# Point mutations in a minibinder against a Neisseriaceae phage-associated protein

The target is a phage-associated protein from Neisseriaceae, or possibly one domain of it.

Target sequence: MSQETERGQGIFVIAAFDRMFTRERKNQDGTFTKTHYVGLIIRSESQTRLCEVRTKHPEKYEGYKPQQIVSMQVFPRAFKDNIYYSDEA

Starting binder, 78 residues: DAVERAIRRFGRRVRRVIRRFIRRNRAVFSSPRGRFLAFDLAVGVANALDEEGGEDEEPIDFEFVEHIEDAFLRLIRQ

Predicted structure:
Amino acid sequence: MSQETERGQGIFVIAAFDRMFTRERKNQDGTFTKTHYVGLIIRSESQTRLCEVRTKHPEKYEGYKPQQIVSMQVFPRAFKDNIYYSDEA
Amino acid sequence: DAVERAIRRFGRRVRRVIRRFIRRNRAVFSSPRGRFLAFDLAVGVANALDEEGGEDEEPIDFEFVEHIEDAFLRLIRQ
């Protein structure tokens, strides 16, 4: 069979793009690890939620404008009663 | 060596547990398929640290697990 069809299957977040941001963590050897996130705002009739999606490639989002509605594939991961999202598996 | 470079940013207790997991799961690191297990292995390290109950200099939170996963992914790719 040829390559994957364009059906776009997956878990997606439909949200307003808010901003890119980073978090820094000081390592035990004195260096810093910087982690990038896509900040999204999800709005519905019943709620407004903030959603952070980790990305290793923040340059993918350079063309997004504040409040632009996006559909973004995410990969949820569970840890200690919480769900976390990444843009990669 | 590559293992020590990948984990040098973690504390001594954390590095000891990571080395133990690498030794006990060598097959994961010798095959490209190991990439699909890296997160679960990193969670395993976090759980082992919690079970031992020792002092940690950093919180064992999700970012911590992701950093361990990243170290494992670098080792599988090498």

The site lies across several target strands and their loops. It combines basic residues (R23, R25, R54, K56, R77, K80) with aromatic ones (Y37, F79, Y84). The binder meets it mainly with helices 4 and 5, while a loop after helix 1 reaches target N27, Q28 and D29.

Nothing here is measured: all structures and effects on binding are model predictions. Each mutant is built on and compared with the reference, the best design so far.

## F62L

Compared with the reference, the binder carrying F62L shows a loss of predicted affinity. In helix 5, F62 lies against target R77, F79 and Y84, whereas leucine reaches only Y84. The smaller side chain probably leaves this patch underfilled.

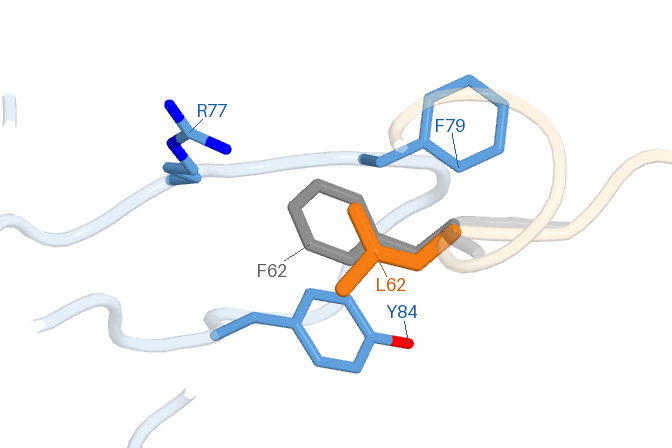
F62L beside target R77, F79 and Y84, with the old side chain gray, the new one orange and target residues blue. These views use one predicted model apiece and draw its polar contacts as dashes; the discussion ignores those that don't recur across predictions.

## F62Y

The F62Y mutant's modelled affinity is higher than the reference's. Tyrosine keeps all three ring contacts and adds a hydrogen bond to target R77, plausibly through its hydroxyl. This mutant becomes the reference.

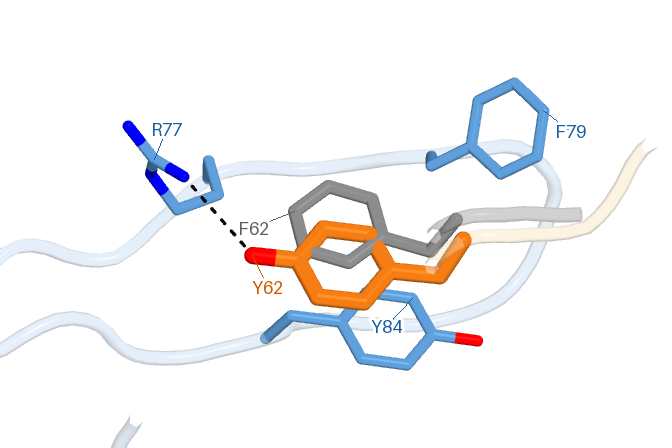
F62Y with target R77, F79 and Y84.

## E69D

E69D makes the predicted interaction weaker. This helix 5 position still forms a salt bridge with target R77, but binder Y62 loses its hydrogen bond to that arginine. The shorter acid may hold R77 in a position less suited to the tyrosine.

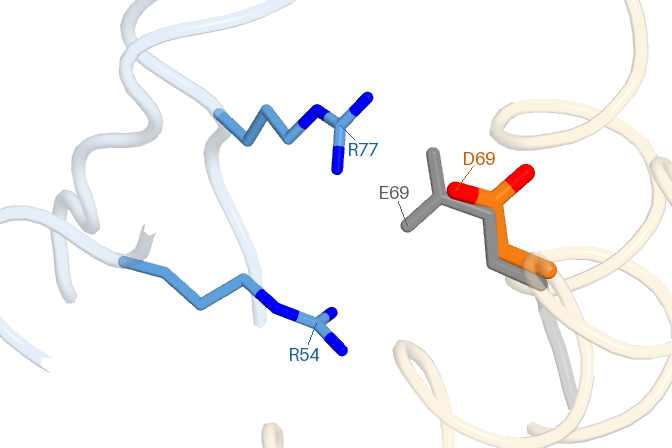
E69D with target R54 and R77.

## D70N

Predicted affinity for the D70N mutant goes down. D70, in helix 5, forms salt bridges with target R54 and K56, while asparagine manages only a hydrogen bond to K56. A neutral amide seems a poor substitute for charge between two basic residues.

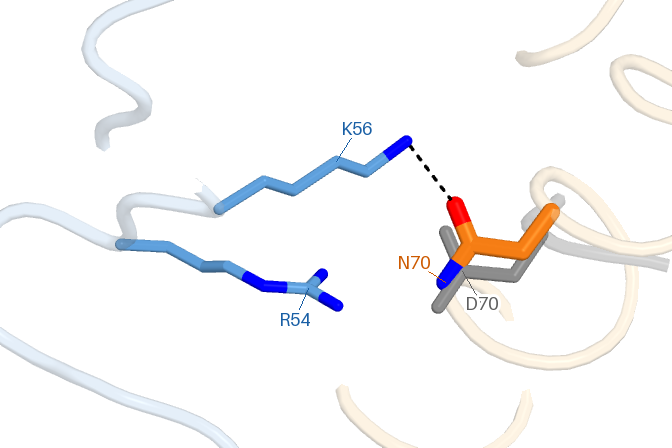
D70N with target R54 and K56.

## E63Y

The E63Y mutant is expected to associate with the target more readily than the reference. In helix 5, E63 pairs with target R23 and R25. Tyrosine gives up those salt bridges but hydrogen-bonds to R23 and E52 and rests against R23, Y37 and E52. A broad ring with a polar tip appears to suit this mixed surface. The reference now carries F62Y/E63Y.

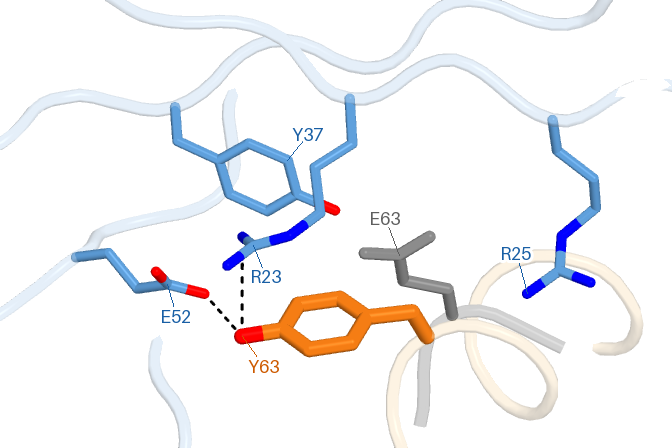
E63Y with target R23, R25, Y37 and E52.

## Y62F

Computed affinity after Y62F turns out far lower. The model cannot place this mutant on the target with confidence. Removing the hydroxyl presumably costs the hydrogen bond to target R77, but the starting design accommodates F62, so that bond alone hardly explains the size of the drop.

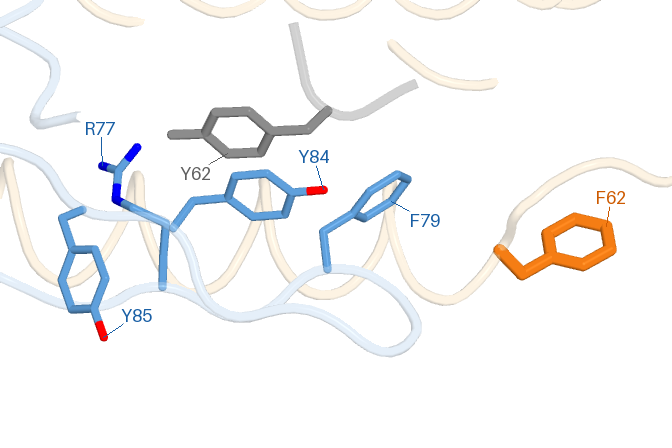
Y62F laid onto the earlier design's pose, with target R77, F79, Y84 and Y85.

## D70F

Against the reference, the binder carrying D70F shows a large loss of predicted affinity. Both salt bridges, to target R54 and K56, disappear, and the ring finds no stable contact. As with asparagine, the missing negative charge is the likely cause.

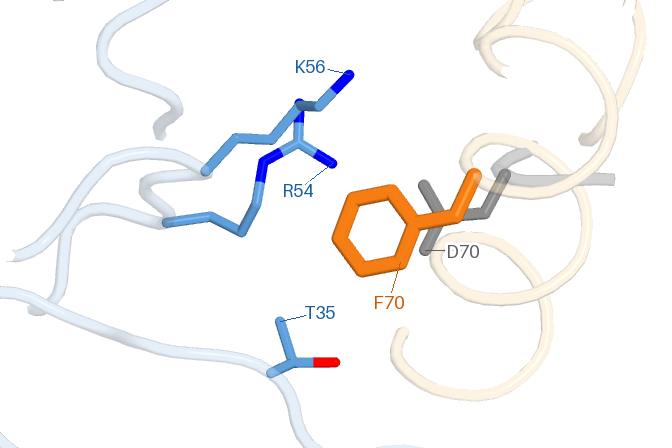
D70F with target T35, R54 and K56.

## R9K

The R9K mutant's modelled affinity is about the same as the reference's. R9, in the loop after helix 1, touches target N27 and D29, hydrogen-bonds to T33 and makes a backbone-to-backbone hydrogen bond with Q28. Lysine keeps only the N27 contact and the backbone bond, suggesting that the others add little. R9 stays.

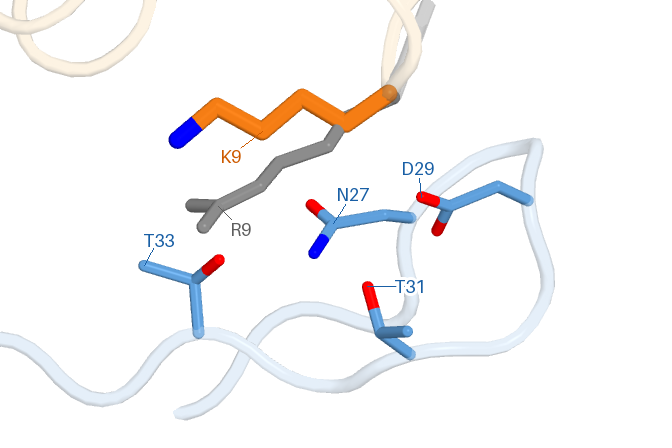
R9K with target N27, D29, T31 and T33.

## F64S

F64S makes the predicted interaction much weaker. In helix 5, F64 lies against target R25, and with serine no reliable bound arrangement emerges. The ring may matter by covering the arginine or by supporting the binder's own fold.

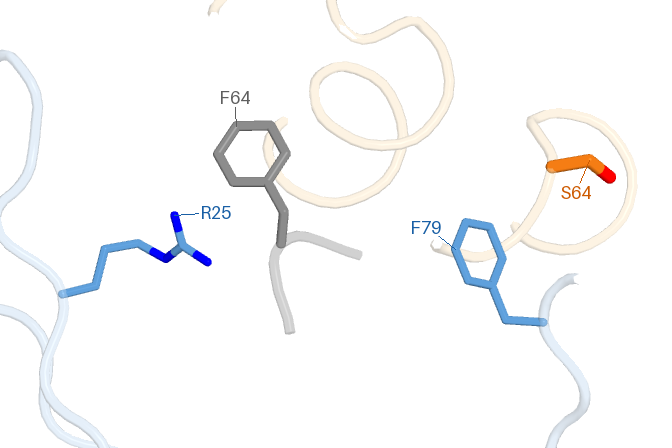
F64S laid onto the earlier design's pose, with target R25 and F79.

## R8Y

Predicted affinity for R8Y stays about the same. R8, in helix 1, forms a salt bridge with target D29, which tyrosine only grazes. Binder R9 takes over that salt bridge, perhaps compensating. The mutation is not kept.

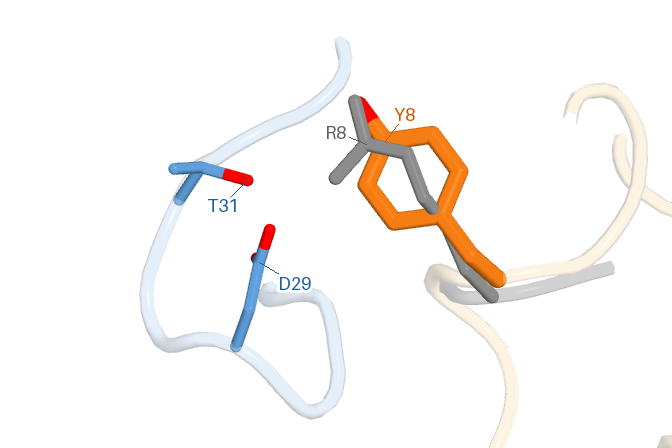
R8Y with target D29 and T31.

## F10H

The F10H mutant is expected to associate far less readily than the reference. The loop residue F10 only brushes target Q28, yet histidine leaves the model unsure how the binder sits. Interface contacts do not explain this, though the hydrophobic ring may help shape the loop.

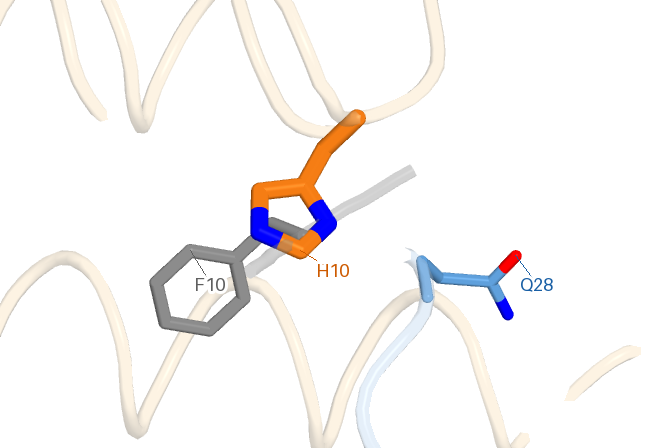
F10H laid onto the earlier design's pose, with target Q28.

## R9T

Computed affinity after R9T turns out essentially unchanged. Threonine loses the hydrogen bond to target T33 but retains the N27 and D29 contacts and the backbone bond to Q28. Neither length nor charge seems necessary here, and the reference stands.

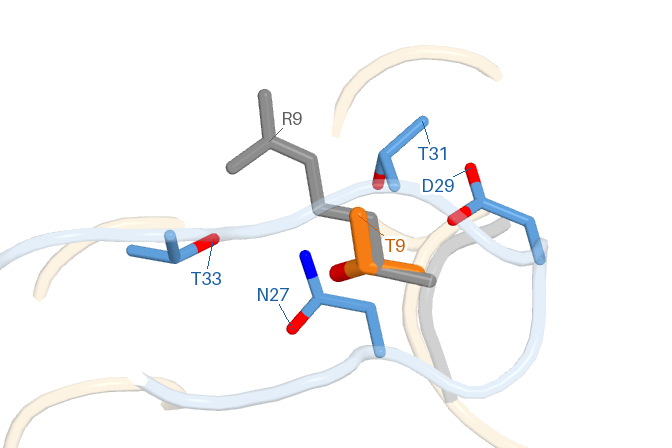
R9T with target N27, D29, T31 and T33.

## R9I

The binder carrying R9I shows no real change in predicted affinity. Isoleucine drops the contacts with target D29 and T33 and keeps those with N27 and the Q28 backbone. Even a nonpolar side chain appears to serve, though it is not adopted.

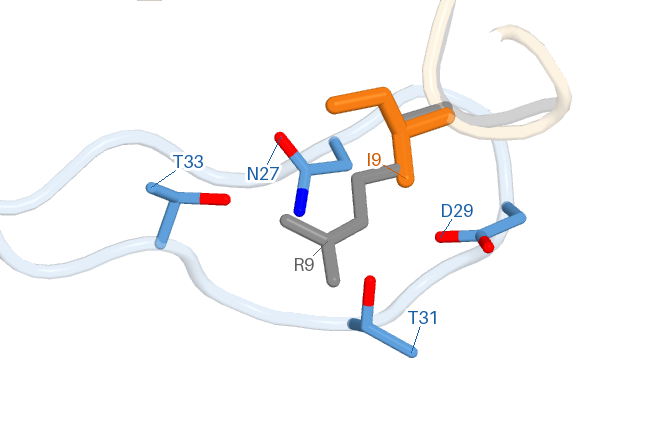
R9I with target N27, D29, T31 and T33.

## P59V

The P59V mutant's modelled affinity roughly matches the reference's. In the loop before helix 5, neither proline nor valine makes lasting contact with the target, so there is probably little to gain or lose. P59 stays.

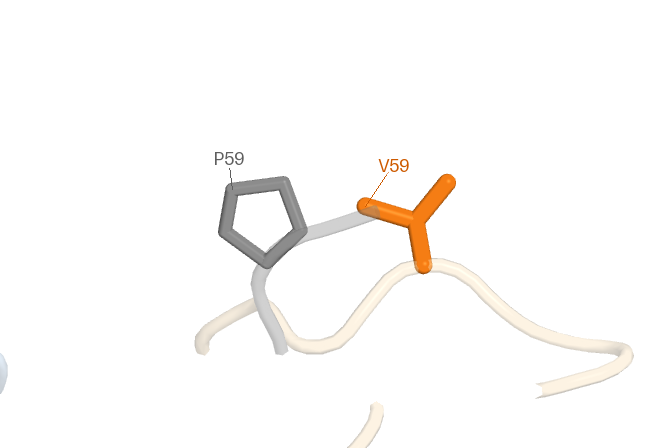
P59V, with the old binder laid onto the new pose and no target residue close enough to draw.

## V65W

V65W makes the predicted interaction much weaker. Both side chains touch target F79 from helix 5, but with tryptophan, helix 4 loses three contacts: binder F36 with target A89, A46 with F79, and D50 with K80. The bulky ring probably pushes that helix away, and new loop contacts with target R25 and Q28 do not make up for it.

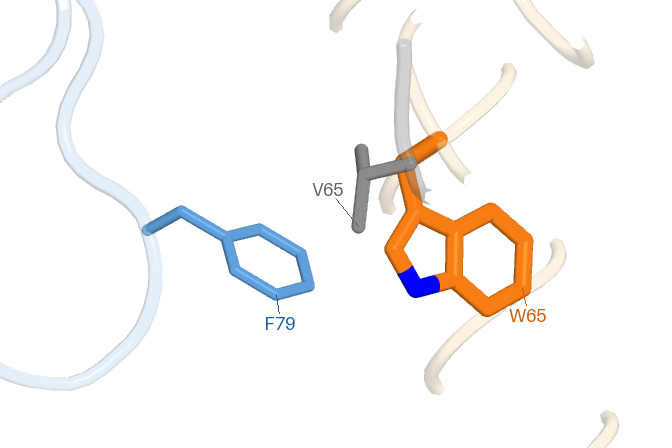
V65W with target F79.

## G11D

Predicted affinity for G11D stays about level. Aspartate makes fuller contact with target Q28 than the loop glycine does, while binder R9 loses touch with target D29. These small changes may cancel, and the mutation is not kept.

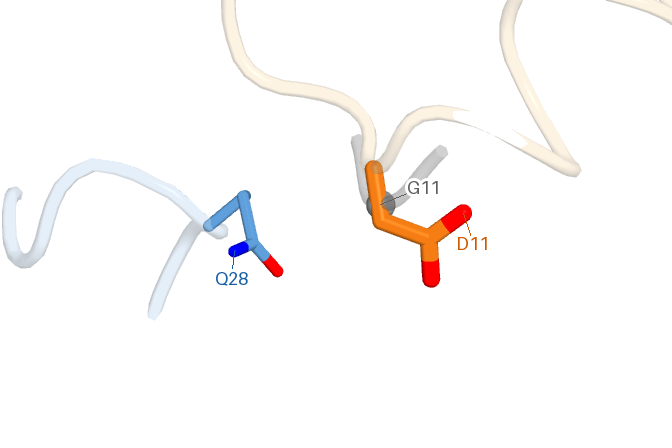
G11D with target Q28.

## L73E

The L73E mutant is expected to associate less readily than the reference. In helix 5, L73 only skims target K56, and glutamate forms a salt bridge with it. However, binder R9 loses target D29 and T33, and binder F36 loses A89. An exposed ion pair may be worth too little to offset these shifts.

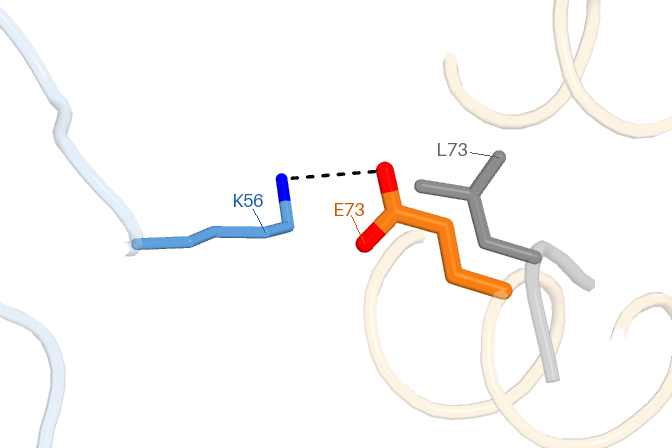
L73E with target K56.

## R9P

Computed affinity after R9P turns out about the same. Proline loses target D29 and T33 but keeps the N27 contact and the backbone bond to Q28, as every substitution here does. The main chain seems to be what counts. R9 stays.

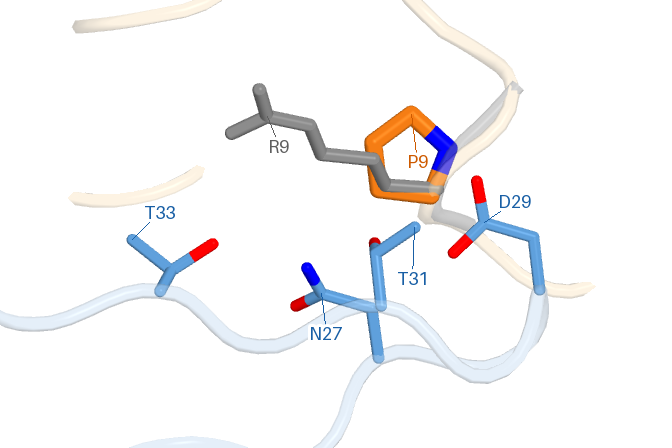
R9P with target N27, D29, T31 and T33.

## The final design and what the target wants

The best design carries F62Y/E63Y. Its predicted binding is far better than the starting design's, and its interface is modelled with confidence.

Final sequence: DAVERAIRRFGRRVRRVIRRFIRRNRAVFSSPRGRFLAFDLAVGVANALDEEGGEDEEPIDYYFVEHIEDAFLRLIRQ

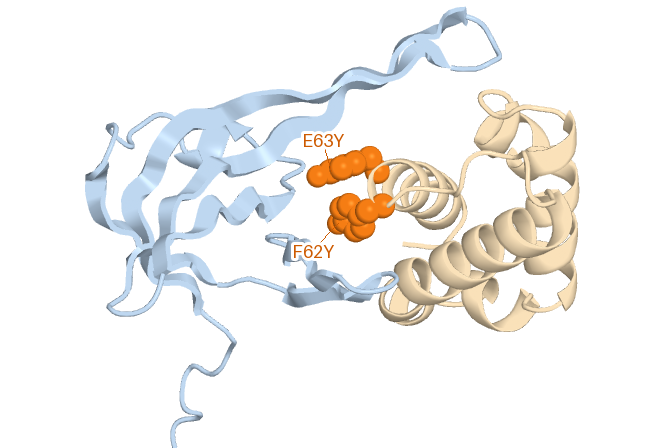
The whole final complex, with the target pale blue, the binder pale orange and the F62Y/E63Y side chains as orange spheres.

The predictions favor an interface carried by binder helix 5, with aromatic rings that also offer hydrogen bonds: Y62 against target R77, F79 and Y84, and Y63 against target R23, Y37 and E52. They favor phenylalanine at binder 64, beside target R25, and a compact hydrophobic residue at 65, where helices 4 and 5 share target F79. Acids should face the basic residues, with the longer glutamate at binder 69 for target R77 and aspartate at 70 for target R54 and K56.

Binder position 9 accepts varied side chains, apparently because its backbone makes the key bond, and positions 8, 11 and 59 each tolerate the one substitution tried. The predictions argue against removing the hydroxyl or ring at 62, shortening 69, neutralizing 70, adding bulk at 65, or making F10 or F64 more polar. An extra salt bridge is no guarantee of improvement either, as glutamate at 73 shows.